# A Nanobody Against a Thioredoxin-Dependent Peroxiredoxin

The target is a thioredoxin-dependent peroxiredoxin from Verrucomicrobiota.

Target sequence: MKLAIAFIASFFTFASAHARTADEVSPLLIGQSVPKVDVSDESGTKQFLPSLLKGKHSVIVFYRGGWCPYCNTHLQELAEAESAFLELGYQIIAISPDSPEMLSSIEKDGELNYKLYSDSGLTATEAFGIDFNLSKATLLKYRGFGINLEKNSGGKNKDRLPVPAVFIVTPNNKIAFSYVNPDYKARVPGNLLLAAAKAIKEAN

Starting nanobody: EVQLVESGGGLVQAGGSLRLFCAASGFTLSKYSMAWLRQAPGKRREWVALIWPGGPTEYADSVKDRFTISRDNAKNTVSLQMNSLKPEDTAIYFCARFGSVPSHLWGQGTQVTVSS

A model of the two together, with the target as the first chain:
Amino acid sequence: MKLAIAFIASFFTFASAHARTADEVSPLLIGQSVPKVDVSDESGTKQFLPSLLKGKHSVIVFYRGGWCPYCNTHLQELAEAESAFLELGYQIIAISPDSPEMLSSIEKDGELNYKLYSDSGLTATEAFGIDFNLSKATLLKYRGFGINLEKNSGGKNKDRLPVPAVFIVTPNNKIAFSYVNPDYKARVPGNLLLAAAKAIKEAN
Amino acid sequence: EVQLVESGGGLVQAGGSLRLFCAASGFTLSKYSMAWLRQAPGKRREWVALIWPGGPTEYADSVKDRFTISRDNAKNTVSLQMNSLKPEDTAIYFCARFGSVPSHLWGQGTQVTVSS
Repeated sequence: MKLAIAFIASFFTFASAHARTADEVSPLLIGQSVPKVDVSDESGTKQFLPSLLKGKHSVIVFYRGGWCPYCNTHLQELAEAESAFLELGYQIIAISPDSPEMLSSIEKDGELNYKLYSDSGLTATEAFGIDFNLSKATLLKYRGFGINLEKNSGGKNKDRLPVPAVFIVTPNNKIAFSYVNPDYKARVPGNLLLAAAKAIKEAN
Repeated sequence: EVQLVESGGGLVQAGGSLRLFCAASGFTLSKYSMAWLRQAPGKRREWVALIWPGGPTEYADSVKDRFTISRDNAKNTVSLQMNSLKPEDTAIYFCARFGSVPSHLWGQGTQVTVSS
């Protein structure tokens, strides 16, 4: 009986942590470690996220998908600014629910130099605490716009998106900065992100 | 080959109206998300208005209820009707095409200047 009570409490904790709307996400805090999760490269090969980041300063961008015009503008702005981040010793990686097959098209057409990774099952998105559910009405509306989340994810995601977010991660896999905005039309200003990257390098 | 060309910019007094046009060549405009963005001197490029392939529209809060994005399929154009213009609307306005992937397709821009 005593052991069953402890397991019940754990289940209640997990149930309360599920994202419901974009405003209800609970992102990882500064000082927390990068979650032990996989993402996939464009060939579909799983990559262990902590290994991608170990020993490097990293900017991690979560975006909704290549179908999103606001995301496309942000990815392009980051590509234009990438040399400034490289000079500071940072890599940029971007993560979305798009399938590995979608990544090749996004990189080629966007002329992006930094790496895109697939989180089609939203495992990384969930572990960062930024996943949310779309209403059935919004899903139907998106289908009318020509957006099919299930197809774009290779069948692994029907109804969820990441809140657009940027994290800065130190070489020991610790979160040092985050910008998480439920307004999917907004993005962290590039000068703010660059200033944060500079400050983090200087403090360490 | 594939191009976006903006027109209709100019000088207008505060409170006035102006209509911008974006002509597409080399592709069928109605199959894409189309947008207007703007860049004022010393500022970031910002979103103004978006029209989805199905026709729904979205606006920045700063222009909501004053600006209207629309599409003319027969002319293969997108337009931006700008009413109740303010000096802070002064910027270069860009037309952009977006698909399922990031796109570089932008026009060269048209200047809008709103005098007080």

Every structure and every effect on binding described here is computed; none has been measured.

## Step 1: W52A/F98T/P102Y

The starting design is the first template. What happens if CDR2 gives up a tryptophan at 52, while CDR3 trades F98 for threonine and P102 for tyrosine? The set is computed to be unfavorable, and the template stays. W52 had packed on the target's P69, F145 and I147, F98 on P69 and N72, and P102 on L75 and I106. The variant has no reliable modelled pose, so its new contacts cannot be read. Losing two aromatic side chains from a largely hydrophobic patch is a likely part of the cost.

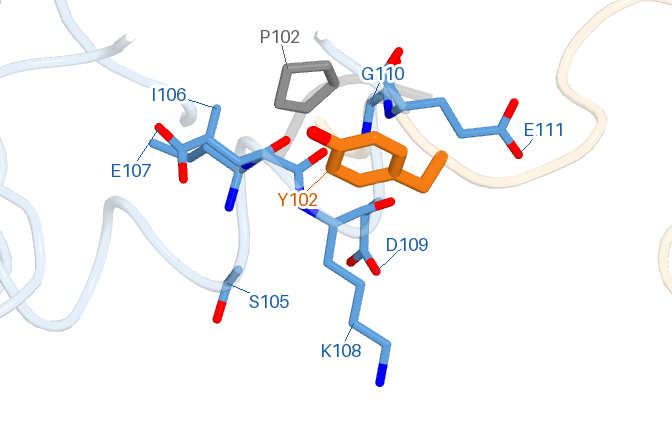
P102Y, with the variant laid onto the earlier pose: old side chain gray, new one orange, and target residues including I106, K108 and D109 blue. Only one of the repeated predictions is pictured each time, with dashes for its possible hydrogen bonds; a bond that most other predictions lack is treated as absent in the text.

## Step 2: L50F/W52T/P56I/F98Q

Suppose three CDR2 positions change, L50F, W52T and P56I, along with F98Q in CDR3. Does the surface tolerate it? This combination ranks far worse, so the template is unchanged. L50 had rested on the target's P69 and P56 on F145, and both replacements are still hydrophobic. W52T and F98Q are different: they put small or polar groups where aromatic rings had covered P69, which probably hurts. Again the model offers no dependable pose to check this against.

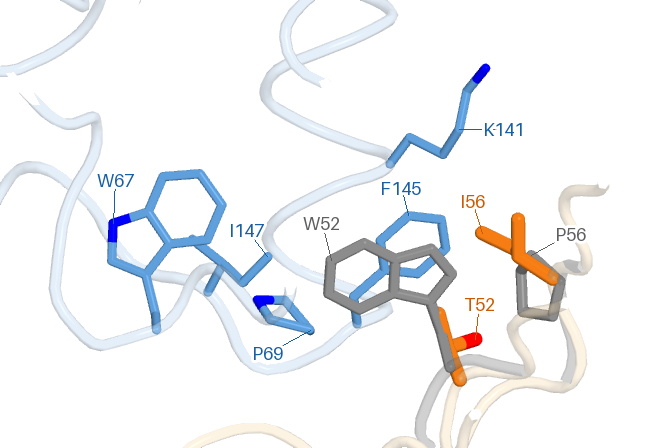
W52T and P56I, with the variant laid onto the earlier pose, near the target's W67, P69, K141, F145 and I147.

## Step 3: G99T/S100D/P102I/S103D

Now consider CDR3 alone, with G99T, S100D, P102I and S103D. Can the loop tip take two acids and two bulkier residues? It is expected to reduce affinity by a large margin, and the template holds. G99 had only grazed the target's G66, W67 and N72, S100 had paired backbone to backbone with W67, P102 had packed on L75 and I106, and S103 had held nothing steadily. With no trusted pose for the variant, the contacts don't say which mutation matters; burying new negative charge is one plausible cost.

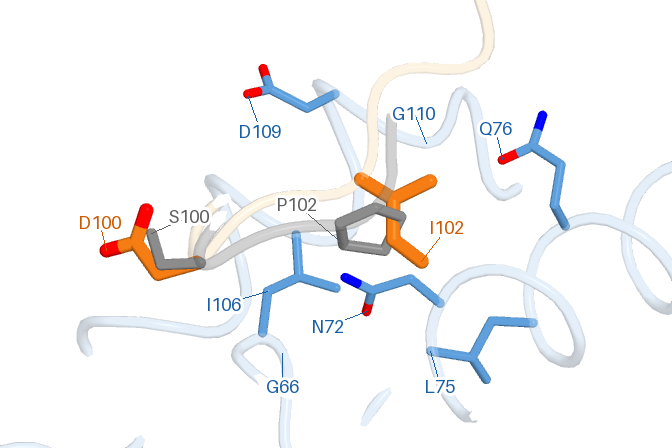
P102I and S100D near the target's G66, N72, L75, Q76, I106, D109 and G110.

## Step 4: F98Y/S100L/S103P

What if the ring at 98 is kept but gains a hydroxyl, as F98Y, while S100L and S103P alter the rest of CDR3? The trio ranks worse than the template, which therefore remains. F98 had lain against the target's P69 and N72, and S100 had its backbone bond with W67; S103 had no lasting contact. The variant's pose is too uncertain to show what replaced them. Leucine is much larger than serine, so crowding at 100 is possible.

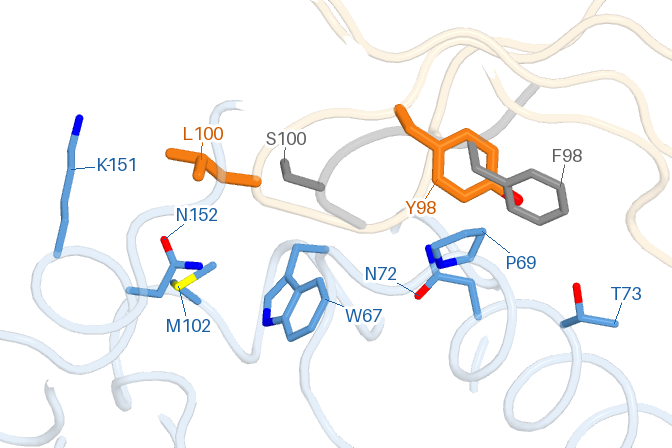
F98Y and S100L near the target's W67, P69, N72, T73, M102, K151 and N152.

## Step 5: P102R/H104I

Two CDR3 mutations come together here: a long, charged arginine at 102 and a greasy isoleucine at 104. Does the pair help? It is computed to be strongly favorable, and the template now carries R102 and I104. Where P102 had packed on the target's L75 and I106, R102 spans I106, K108, L112 and L116, despite lying near K108's like charge. H104 had touched only Q76; I104 covers N72, T73 and Q76. V101 gains packing on Y63 and L75, and W106 a hydrogen bond to Q76, while S100 loses its backbone bond with W67. Greater reach may explain the gain, though the two mutations cannot be separated.

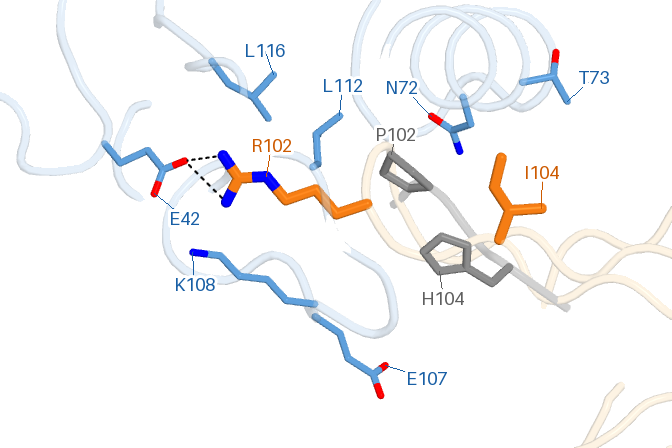
P102R and H104I near the target's E42, N72, T73, E107, K108, L112 and L116.

## Step 6: S33Q/W52Q/R97Y/V101H

Can extra polar side chains add to this? The set is S33Q in CDR1, W52Q in CDR2, and R97Y and V101H in CDR3. It ranks far worse, leaving the template alone. Yet the new contacts look rich: Q33 bonds to the backbone of the target's W67, Y97 packs on I106, and H101 hydrogen-bonds to Y63, D98 and the backbone of G66. Against that, Q52 keeps F145 but loses P69 and I147, E58 loses its bond to Y70, and the whole pose shifts. The lost aromatic surface at 52 probably outweighs some of the new bonds.

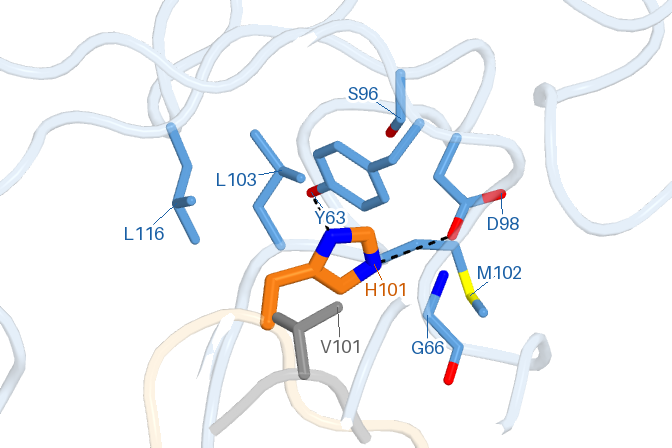
V101H near the target's Y63, G66, S96, D98, M102, L103 and L116.

## Step 7: F98V/S100L/S103H/I104L

How closely must CDR3's side chains fit? Try F98V, S100L, S103H and I104L. The result is expected to reduce affinity greatly, so none is carried forward. V98 keeps the target's P69 and N72 but drops T73. L100 still packs on I106 but loses the backbone bond to N72, and L104 holds only Q76 where I104 also reached N72 and T73. H103 does gain D109. W106 loses its bond to Q76. A hydrophobic residue of the wrong shape seems a poor substitute here.

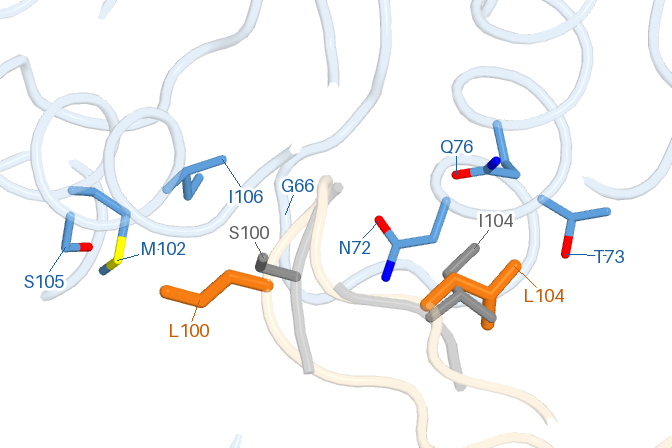
S100L and I104L near the target's G66, N72, T73, Q76, M102, S105 and I106.

## Step 8: G54D/P56G/R102T/S103I

What if CDR2 takes G54D and P56G while CDR3 takes R102T and S103I? This group is computed to be highly unfavorable, and the template survives it. D54 packs on the target's F145, which P56 had covered and G56 merely grazes. R102 had spanned I106, K108, L112 and L116; T102 holds nothing steadily, and neither does I103. V101 also loses Y63, and I104 loses Q76. Threonine is probably too short to replace what arginine reached.

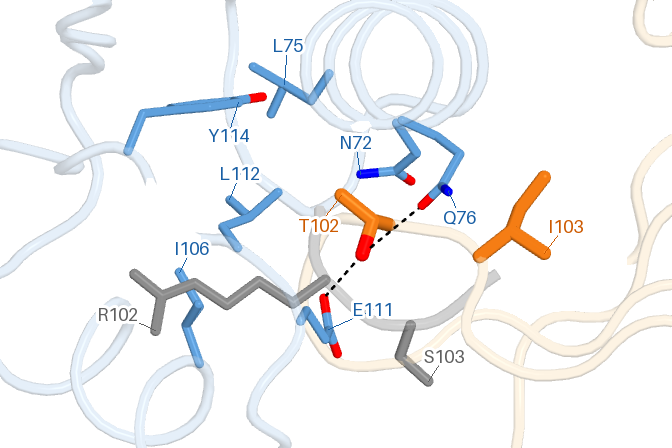
R102T and S103I near the target's N72, L75, Q76, I106, E111, L112 and Y114.

## Step 9: Y59R/F98T/S100T/I104T

Would threonine serve at three CDR3 positions, F98T, S100T and I104T, with Y59R added at the end of CDR2? The variant ranks far worse, and the template is kept. T98 retains only the target's P69, T100 gives up its backbone bond to N72, and T104 loses N72. R59 abandons Y59's light touch on K185, where like charges would repel. Y32 gains a bond to E107 and V101 packs on N72, but W106 loses Q76. Less hydrophobic surface at 98 and 104 fits the result.

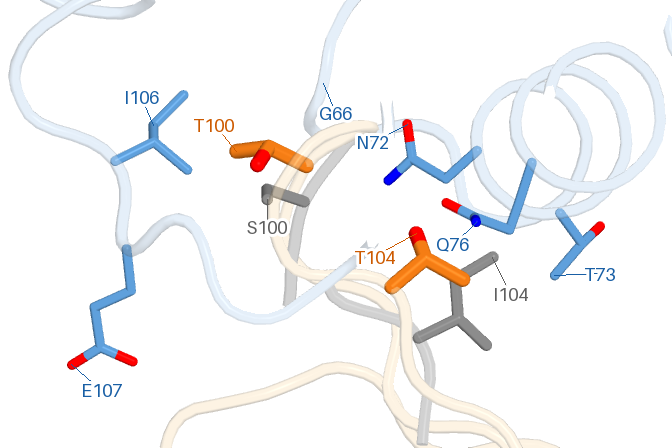
S100T and I104T near the target's G66, N72, T73, Q76, I106 and E107.

## Step 10: S33T/L50Y/G54E/Y59R

Leave CDR3 untouched and change S33T in CDR1 with L50Y, G54E and Y59R in CDR2: what follows? The set ranks worse, so the template does not move. Y50 still packs on the target's P69 and Y70, and E54 gains F145. However, T33 loses a faint touch on P69, R59 loses K185, W47 lets go of P69 and R102 of K108. Repulsion between R59 and K185 is again a possible contributor.

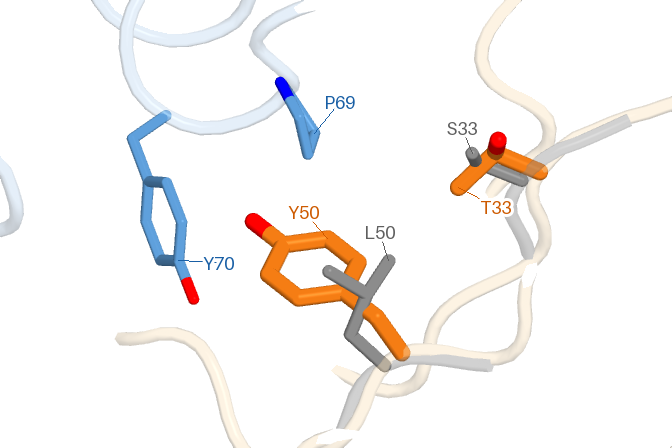
L50Y and S33T near the target's P69 and Y70.

## Step 11: S100G/V101Q/R102A

Three neighbors at the CDR3 tip now change: S100G, V101Q and R102A. Can smaller and more polar residues replace a long arginine? The trio is computed to be favorable, and the template adopts G100, Q101 and A102. G100 gives up its backbone bond to the target's N72 and its packing on I106. V101 had packed on Y63 and L75; Q101 instead hydrogen-bonds to S105 and pairs through its backbone with G66. A102 drops R102's many contacts, and the nearby like charge of K108, for a backbone bond with G66. Glutamine can hydrogen-bond where valine cannot, which may help, but no variant isolates it.

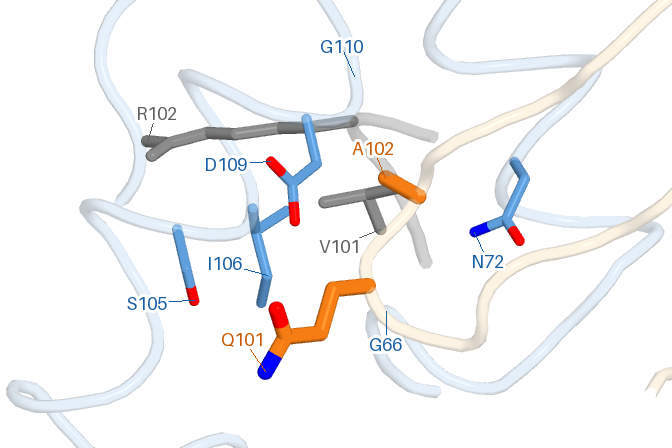
V101Q and R102A, with the old binder laid onto the new pose, near the target's G66, N72, S105, I106, D109 and G110.

## Step 12: P53V/A102N

Does a little more bulk help, with P53V in CDR2 and A102N in CDR3? The pair is expected to reduce affinity, so A102 and P53 stay in the template. V53 packs on the target's F145, which P53 only grazed. N102 keeps the backbone bond with G66 and adds packing on N72 and I106. W47 even gains a bond to T73, and the one listed loss is I104's packing on Q76. These contacts do not explain the ranking.

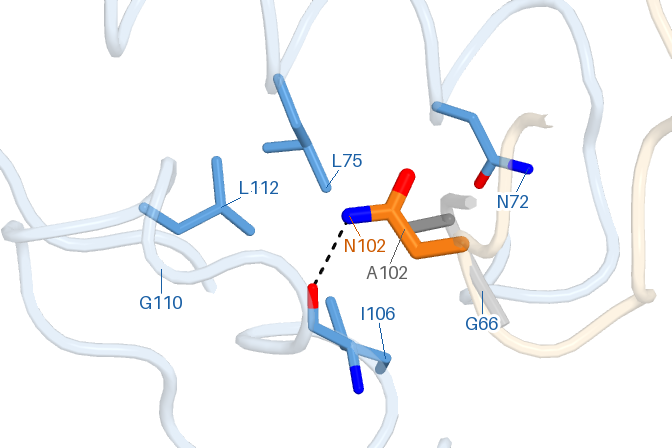
A102N near the target's G66, N72, L75, I106, G110 and L112.

## Step 13: S33A/G54N/P56E/S103G

What do S33A in CDR1, G54N and P56E in CDR2, and S103G in CDR3 do together? They rank worse than the template, which is retained. A33 behaves like S33, barely meeting the target's P69. N54 gains packing on G144 and F145 and a bond to G144's backbone; R44 gains a salt bridge with E77. E56 still packs on F145, and G103 only skims D109, where S103 had packed. The gains outnumber the losses, so the cause is unclear, though a charged glutamate against F145's ring may be costly.

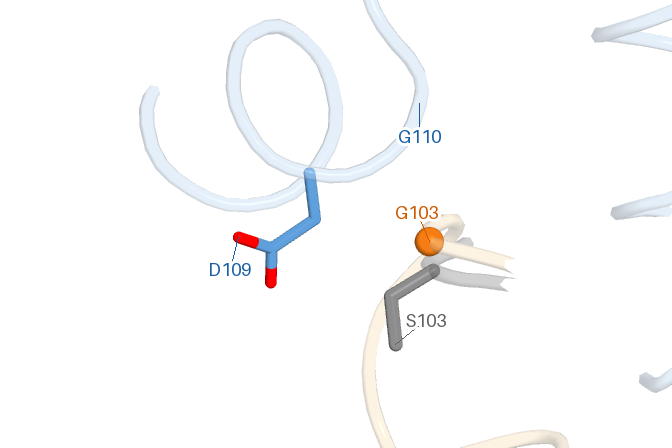
S103G near the target's D109 and G110.

## Step 14: Y59R/F98I

Can a branched aliphatic side chain stand in for the ring at 98? F98I is tested with Y59R. The pair is computed to be strongly unfavorable, and the template keeps F98 and Y59. I98 still packs on the target's P69 and N72 but loses T73, while R59 loses its touch on K185. R97 gains a salt bridge with D109, yet Q101 loses its backbone bond with G66 and E58 its bond to Y184. Isoleucine lacks phenylalanine's broad, flat face, a plausible but unisolated reason.

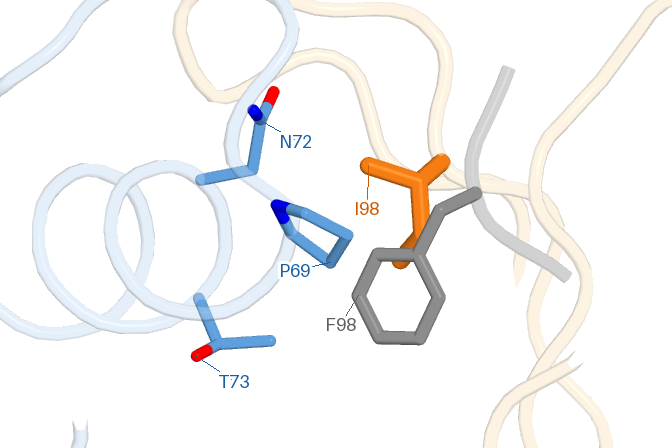
F98I near the target's P69, N72 and T73.

## Step 15: G54Y/E58R/S103N/I104T

Next, CDR2 takes G54Y and E58R, and CDR3 takes S103N and I104T. Is there room for so much change? The set ranks far worse, and the template stands. E58 had hydrogen-bonded to the target's Y70 and Y184, I104 had packed on N72, T73 and Q76, and S103 on D109, while G54 only brushed G144. No trustworthy pose shows the replacements. Threonine is more polar than isoleucine, which may weaken the packing at 104.

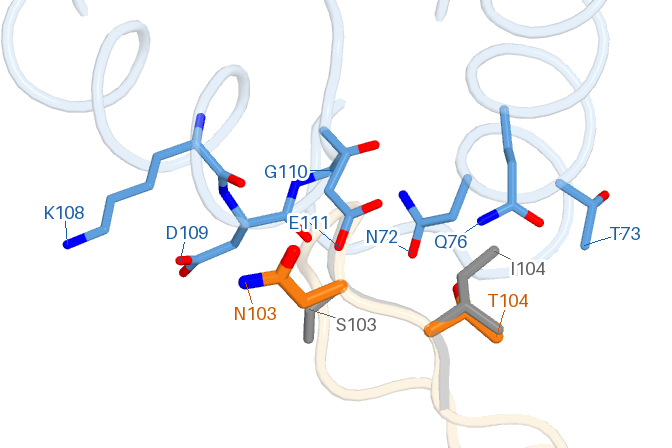
S103N and I104T, with the variant laid onto the earlier pose, near the target's N72, T73, Q76, K108, D109, G110 and E111.

## Step 16: K31E/Y32F/S103N/I104V

What about gentler changes, Y32F in CDR1 and I104V in CDR3, with K31E and S103N alongside? This set ranks better, and all four mutations enter the template. F32 now packs on the target's I106, where Y32 had no steady contact; E31, like K31, has none. N103 swaps packing on D109 for light touches from N72 to D109. V104 keeps N72 and Q76, loses T73, and gains a backbone bond to Q76. W47 and F98 also lose T73, and E58 loses Y184. Phenylalanine's greasy ring suits I106, which may contribute.

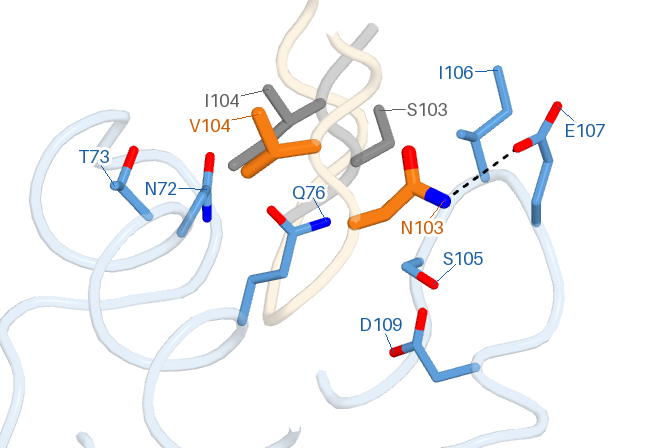
I104V and S103N near the target's N72, T73, Q76, S105, I106, E107 and D109.

## What does this target want from a binder?

The best design overall is the one from step 16, and it ranks far better than the starting nanobody.

Final nanobody: EVQLVESGGGLVQAGGSLRLFCAASGFTLSEFSMAWLRQAPGKRREWVALIWPGGPTEYADSVKDRFTISRDNAKNTVSLQMNSLKPEDTAIYFCARFGGQANVLWGQGTQVTVSS

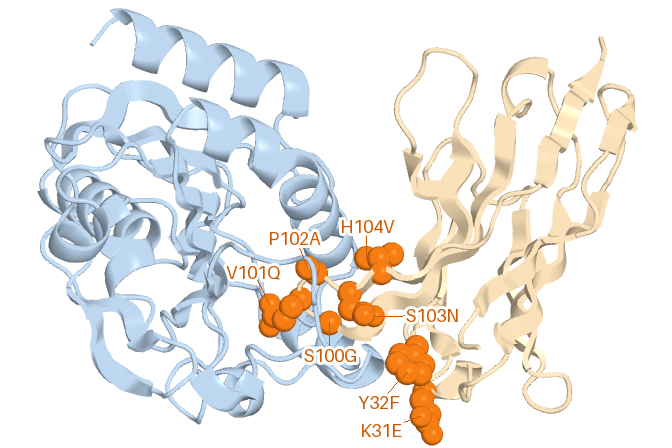
The whole final complex, with the target pale blue, the binder pale orange, and side chains that differ from the start as orange spheres.

The predictions favor a hydrophobic, aromatic base. The binder's W47, L50, W52 and F98 gather around the target's P69, with W52 and P56 also covering F145. Every set that replaces W52 or F98 ranks worse, even when F98 becomes tyrosine or isoleucine, though none tests either position alone.

At 104, they favor a compact, branched hydrophobic side chain against N72 and Q76: isoleucine and valine appear in improved sets, leucine and threonine only in poorer ones. At 101, glutamine is favored, bonding to Y63 and D98 in the final model; histidine makes similar bonds in a set that fares badly. Small residues look best beside it, glycine at 100 and alanine at 102, although arginine at 102 also belonged to an improved set. F32 adds packing on I106, and R97 forms a salt bridge with E107.

What should be avoided? The predictions speak against arginine at 59, near K185, and against bulk or acid at 100, always with the caution that other mutations came along. They also warn against counting contacts: several sets gain bonds and still rank worse.